Mutations in an antibody Fv modelled against a hemerythrin HHE domain protein

The target was a hemerythrin HHE cation binding domain-containing protein from Eubacteriales: METMEMIHKEHRNIEAVLRVLKKEIVSLAIDQRVDKVMWAMSLAFIKDSVIDFHHLREREYFREYKLISLYESSSEMLHTITEYHELVKFQYNKLVECWNLYQEGQTLARFNVMEEGEKLIHLLGASMLLEEKLFNLTTHECIVK

The starting Fv comprised heavy chain (HC) and light chain (LC) variable domains: VH: QVQLQESGPGLVKPSETLSLTCTVSGFSVSSLMIHWVRQAPGKGLEWLGVIQNEENKEYNTPFTSRLTISVDTSKNQFSLKLSSVTAADTAVYYCARLNPSRGDHWGQGTLVTVSS VL: EIVLTQSPDFQSVTPKEKVTITCRASQSVYIDLHWYQQKPDQSPKLLIKHAFVLMSGIPSRFSGSGSGTDFTLTINSLEAEDAATYYCQQDLSDLLTFGQGTKLEIK

This is the structural model for those sequences.
């Protein structure tokens, strides 16, 4: 129960940063306007707080939960969550690559920044929904016992 | 590797119950989640429902009153019953493991025709 | 219910040309959108999972793009064996849905 509150709180913080990132992507694509501070803070948060911290903790928590291995639906969710976390790392690197090209003067790269950024935002959204669903199932099973 | 094989009567009269079996080999049904999908001749794919065990199953909304999906672990089989059939239920019926992360596995399908 | 609408319903294509098929979801499915190929008298086969991840063994001429509500399947250089019906499918919700299908045939 306490862990579920922490996951929800962490997900609300992630969602807030994703709203900032979405806003910056739209500003870049439509108006060619850049807030370099917001870009740097958003990218650092996703790398350090989400990829290198939040996702690692979640996978360790779920991997140790024995009931997940007893039900294919729960095992499939964990497998999918793990795959989403790997795709997030890949999409983060693609976004950073496109962002660096734009900053180096390739103005058409802004469309790639928008495409890769929206993929990353939607990946993180899908992952959080499935993580909360799986976490709720593990908590419910313990209570019902 | 999981293998799936549908079987059933081929022909069913209107208002009767359609009964199908999905036989599983290469894997235990107790650790498997199976979807049922059908396809009317010349039409698209229609999802019917999913089952893992009797406590964990879902039906597509239009079928909740007519459809029953079940599992028999002693026979390593899944089954489907669709009551009160009409010509609109004429289709190829598939059982499938639909797990994008691990890959899909489909049976060959079995045609069921609803005709007088 | 999440409705998936494909476009076009049918396309006649010359070999070696690029083919684009679209799928629009009635609400965001994030990246939980998958593409299947079904050849005549065969079971469907998963081509692309999670909008853009190519399944093992699928030719690299196939690719997927998009997220949220708008998705695209692309065949960069059509081969004769690619004549089939293509379906998008979402599993964001517990009620899975398929698009109505796009039939490709060779001119």

The site spanned two mostly helical stretches of the target. The HC faced an acidic surface bearing target Glu72, Glu76 and Glu83, while the LC covered target Tyr84 and Leu87 and the helix running from Lys119 to Lys133. Antibody residues are marked HC or LC and numbered sequentially along each chain. All structures and outcomes were computed rather than measured, with each effect drawn from a comparison of modelled interfaces. Each candidate was compared with the parent sequence, the best design up to that point.

(1) LC F52H replaced a CDR-L2 phenylalanine that rested against target Gln91 and Lys119. The mutation was predicted to diminish binding sharply. The candidate could not be placed reliably on the target, so its contacts were unknown. The smaller, more polar histidine may have been a poor partner for the aliphatic parts of those side chains.

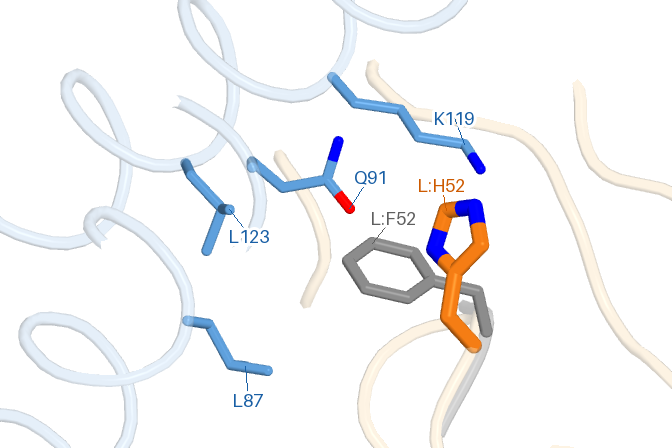
LC F52H is overlaid on the parent pose near target Leu87, Gln91, Lys119 and Leu123, with the old side chain gray, the new one orange and target residues blue. Dashes in these pictures mark polar contacts in a single prediction; some don't hold up in repeat predictions, and the text doesn't count them.

(2) HC S31N was combined with LC V53I. HC Ser31 had only grazed target Glu72, and LC Val53 had lain against target Leu87. The pair was computed to be highly unfavorable and gave no dependable binding geometry. Crowding by the larger isoleucine was one possible cause, but neither mutation was tested alone.

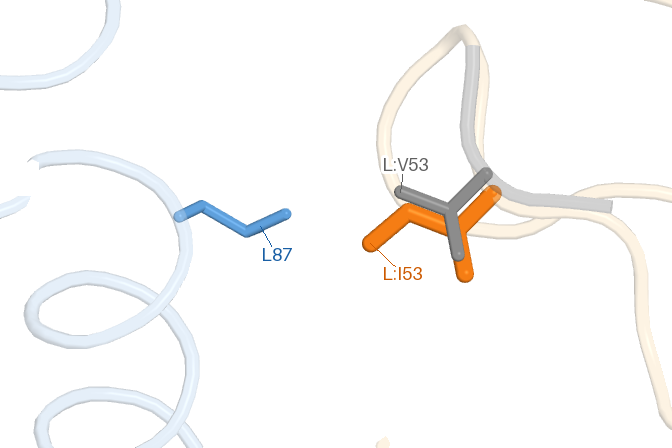
LC V53I is shown beside target Leu87.

(3) LC I31V removed a methyl group from a CDR-L1 residue in contact with target Tyr84 and Leu123. This was predicted to boost binding greatly, and the candidate became the parent sequence. Valine kept both contacts and added target His122. The shorter side chain probably let the loop settle more closely against the helix while remaining hydrophobic.

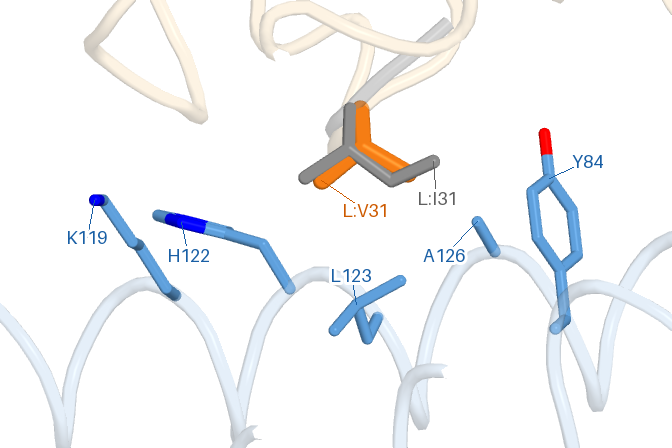
LC I31V is shown among target Tyr84, Lys119, His122, Leu123 and Ala126.

(4) LC Y30D changed a tyrosine that lay along target His122, Gly125, Ala126 and Leu129. The mutation was predicted to be strongly deleterious, and the arrangement of the complex was left uncertain. Glycine and alanine leave a flat patch on a helix that an aromatic ring can cover, and a short, charged aspartate presumably could not do the same.

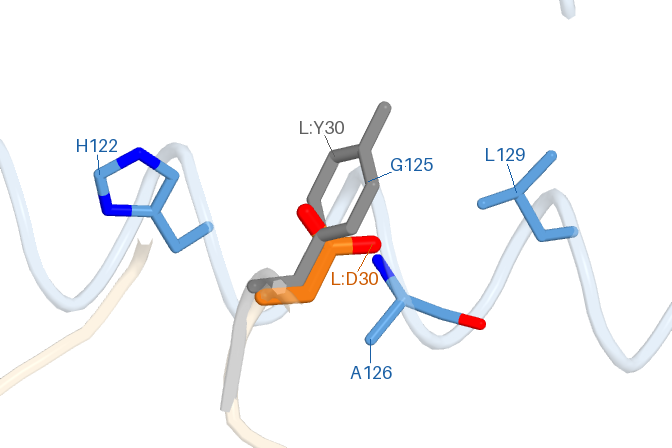
LC Y30D is overlaid on the parent pose with target His122, Gly125, Ala126 and Leu129.

(5) This candidate carried HC R97Y and LC Y30Q. HC Arg97, in CDR-H3, had formed a salt bridge with target Glu72, while LC Tyr30 had covered the patch around target Gly125. Together the mutations were predicted to destabilize the complex severely. No trustworthy structure emerged, and loss of the charge, the ring or both could have been responsible.

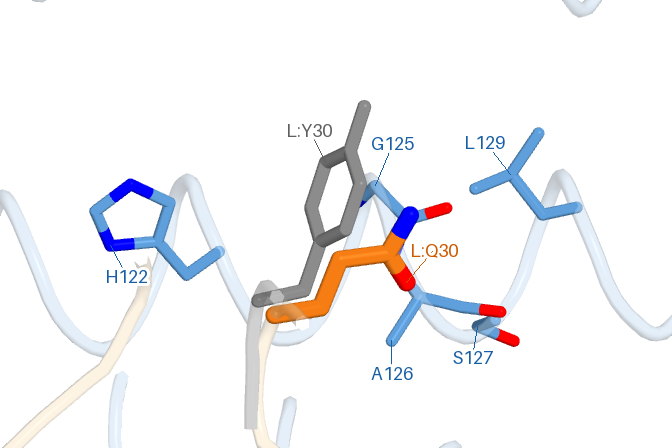
LC Y30Q is superimposed on the parent pose near target His122, Gly125, Ala126 and Leu129.

(6) LC D32W/F52Q replaced an aspartate that was hydrogen-bonded to target Tyr84 and a phenylalanine that, in this parent sequence, touched target Leu123. The combination was computed to be very unfavorable, and its contacts could not be assigned. Tryptophan may have been too bulky, or glutamine, like histidine before it, may have been too polar for LC position 52.

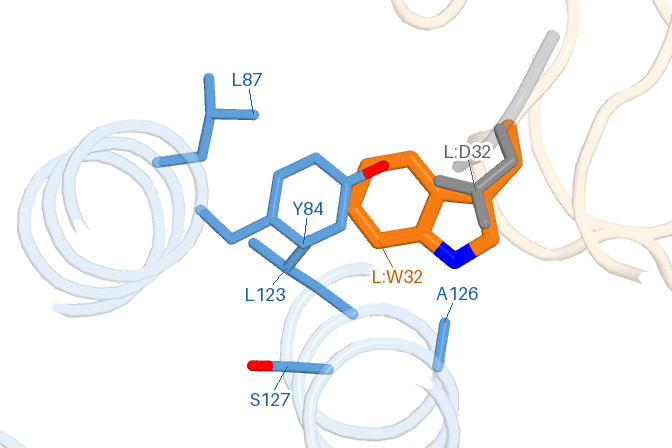
LC D32W is shown with target Tyr84, Leu87, Leu123, Ala126 and Ser127.

(7) LC D32M altered only the aspartate bonded to target Tyr84. It was predicted to be beneficial and joined LC I31V in the parent sequence. Methionine gave up the hydrogen bond and nestled against target Ala126 and Leu130, while LC Leu92 took over the contact with target Leu129 from LC Tyr30. A flexible, nonpolar side chain likely suited these hydrophobic surroundings better than a carboxylate, which is costly to remove from water.

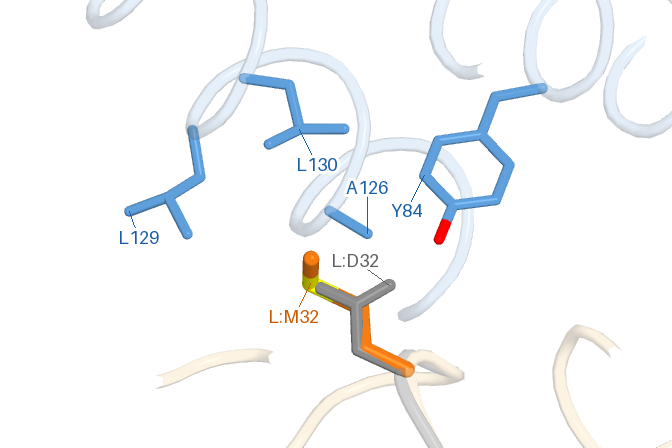
LC D32M is shown with target Tyr84, Ala126, Leu129 and Leu130.

(8) HC M33R was paired with LC Y30T. HC Met33 had made a backbone hydrogen bond to target Glu72 and leaned on target Ser73, and LC Tyr30 had covered target His122, Gly125 and Ala126. The pair was predicted to diminish binding markedly, with no reliable placement of the antibody. Removal of the ring was a plausible cause, although a penalty from the arginine could not be excluded.

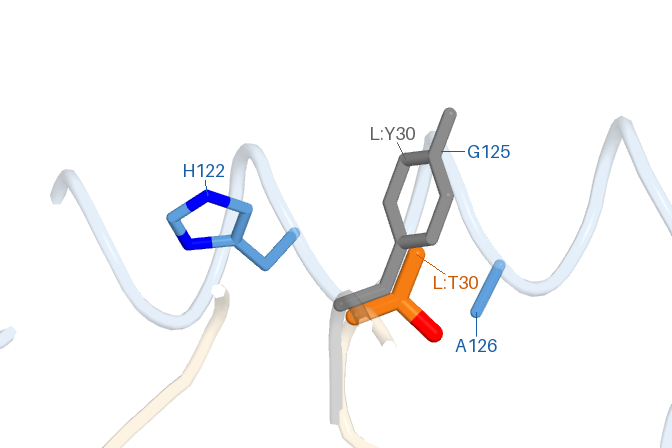
LC Y30T is overlaid on the parent pose beside target His122, Gly125 and Ala126.

(9) LC V31S/K49R changed the valine touching target Tyr84, His122 and Leu123 and a framework lysine salt-bridged to target Glu83. The candidate was computed to be unfavorable. Arginine preserved that bridge, but serine only brushed the valine's former partners. HC Arg97 switched from target Glu72 to Glu76, HC Met33 lost its backbone bond to target Glu72, and HC Gln52 lost contact with target Tyr71. Thinner packing at LC position 31 was a likely contributor, though it was not isolated.

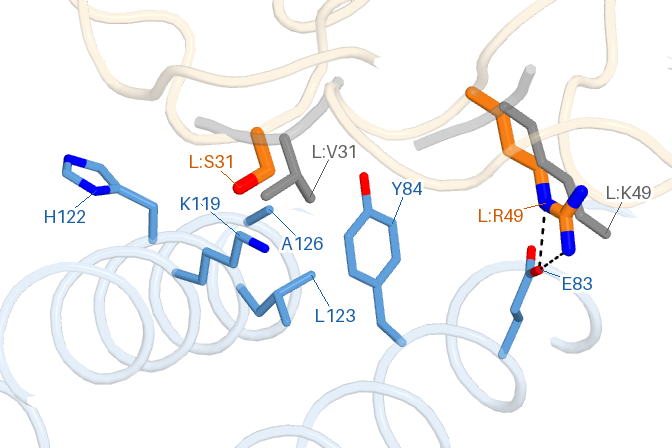
LC V31S/K49R is shown with target Glu83, Tyr84, His122 and Leu123.

(10) HC S31G and LC Y30W replaced, respectively, the serine at the edge of target Glu72 and the tyrosine over target His122, Gly125 and Ala126. They were predicted to destabilize the complex. Tryptophan retained the tyrosine's contacts, and glycine formed main-chain hydrogen bonds with target Glu72 and Ser73. HC Arg97 gained a salt bridge to target Glu76, and HC Ser101 gained packing against target Thr80. However, HC Met33 lost its backbone bond, and HC Arg102 approached the similarly charged target Lys66. These costs may have outweighed the gains, but the contacts gave no clear explanation.

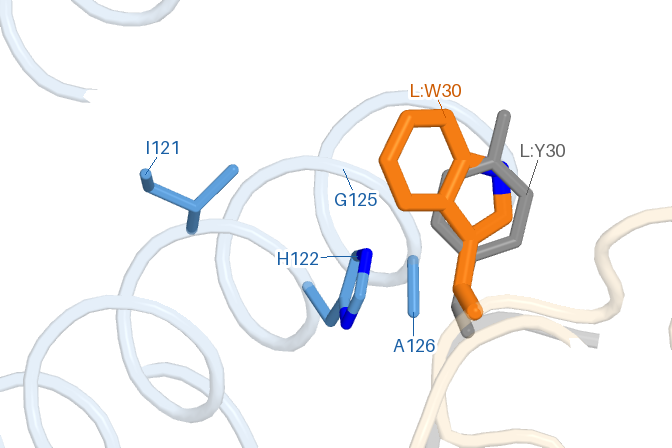
LC Y30W is shown with target Ile121, His122, Gly125 and Ala126.

(11) HC S101P changed a CDR-H3 serine that sat against target His79 and hydrogen-bonded to target Thr80 and Glu83. Proline was predicted to be highly deleterious, and no credible complex was obtained. It lacks both a hydroxyl and a backbone NH and restricts loop shape, any of which could have disrupted this polar contact.

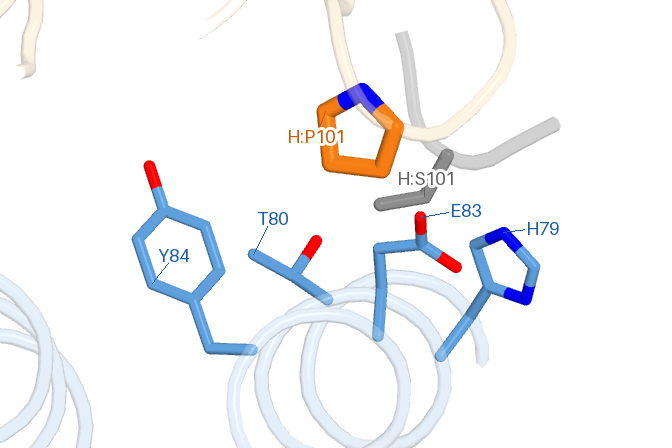
HC S101P is shown with target His79, Thr80, Glu83 and Tyr84.

(12) HC S101E put glutamate in place of the same serine, the partner of target His79, Thr80 and Glu83. The mutation was computed to be strongly unfavorable. Its contacts remained unresolved, but a longer, negative side chain would probably have been repelled by target Glu76 and Glu83.

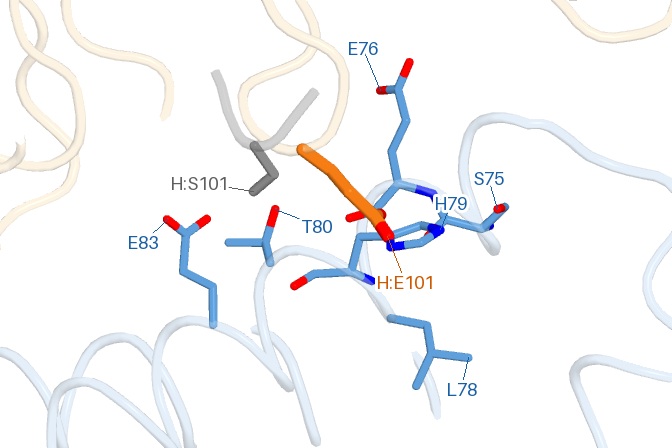
HC S101E is superimposed on the parent pose near target Glu76, His79, Thr80 and Glu83.

(13) LC Y30E substituted glutamate for the ring lying over target His122, Gly125 and Ala126. It was predicted to diminish binding steeply and left the antibody's position in doubt. The result resembled that for aspartate, suggesting that extra length did not make an acid a substitute for the aromatic face.

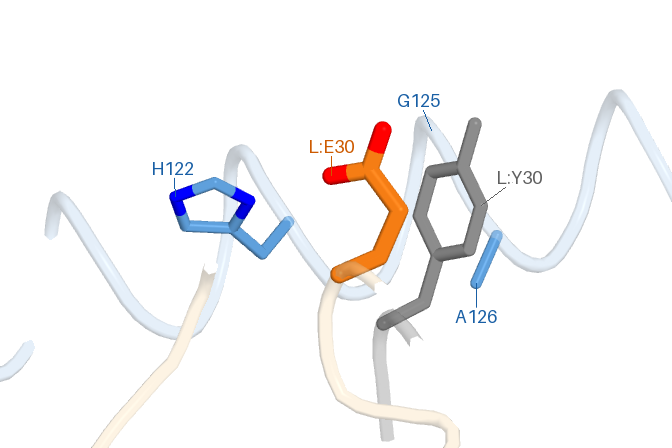
LC Y30E is overlaid on the parent pose with target His122, Gly125 and Ala126.

(14) HC S31K/N99R replaced the serine that skimmed target Glu72 and an asparagine that touched and hydrogen-bonded to target Glu76. The pair was predicted to stabilize the complex and was carried forward. HC Arg99 formed a salt bridge with target Glu72 while staying against Glu76. HC Lys31 made a main-chain hydrogen bond with target Glu72, as glycine had, and HC Arg97 gained packing on that residue. HC Ser101 shifted its hydrogen bonds from target Thr80 and Glu83 to Glu76. Added positive charge probably complemented the acidic surface, although the two mutations were not separated.

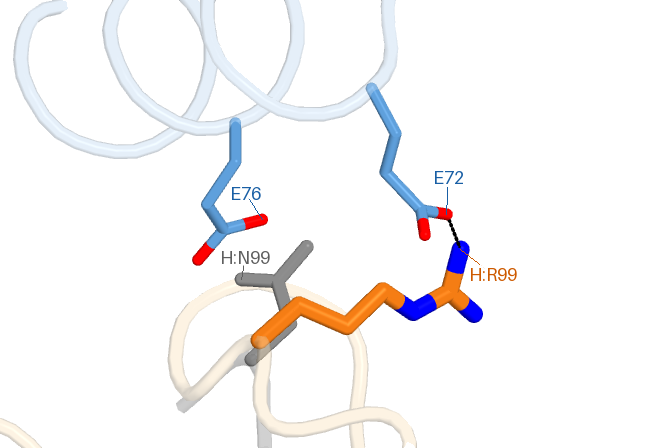
HC N99R is shown with target Glu72 and Glu76.

The best design overall carried HC S31K/N99R and LC I31V/D32M, which together were predicted to boost binding greatly over the start: VH: QVQLQESGPGLVKPSETLSLTCTVSGFSVSKLMIHWVRQAPGKGLEWLGVIQNEENKEYNTPFTSRLTISVDTSKNQFSLKLSSVTAADTAVYYCARLRPSRGDHWGQGTLVTVSS VL: EIVLTQSPDFQSVTPKEKVTITCRASQSVYVMLHWYQQKPDQSPKLLIKHAFVLMSGIPSRFSGSGSGTDFTLTINSLEAEDAATYYCQQDLSDLLTFGQGTKLEIK

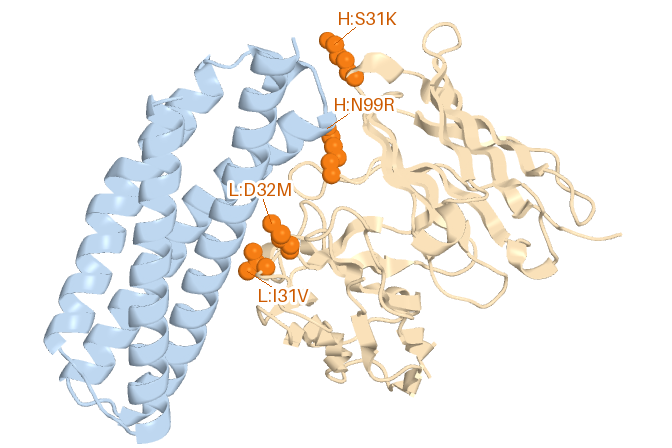
The final complex is shown with the target pale blue, the antibody pale orange and the side chains that differ from the start as orange spheres.

On the acidic side of the site, the predictions favored positive charge and hydrogen-bond donors. In the final model, HC Arg97 and Arg99 paired with target Glu72, HC Arg102 with target Glu76, and LC Lys49 with target Glu83. HC Lys31, Met33 and Gln52 hydrogen-bonded to the target segment at Glu72 and Ser73. HC position 101 was best served by the small, polar serine.

On the more hydrophobic side, the predictions favored closely fitting aromatic and nonpolar side chains: LC Tyr30 over target Gly125 and Ala126, LC Val31 against target Tyr84 and Leu123, LC Met32 reaching target Leu130, and LC Phe52 against target Leu87, Lys119 and Leu123. LC Asp94 added a salt bridge to target Lys133. Single mutations argued against acids at LC position 30, histidine at LC position 52, and proline or glutamate at HC position 101. Other replacements of LC Tyr30, serine at LC position 31, tryptophan at LC position 32 and loss of HC Arg97 were also disfavored, with less certainty because each was tested alongside another mutation.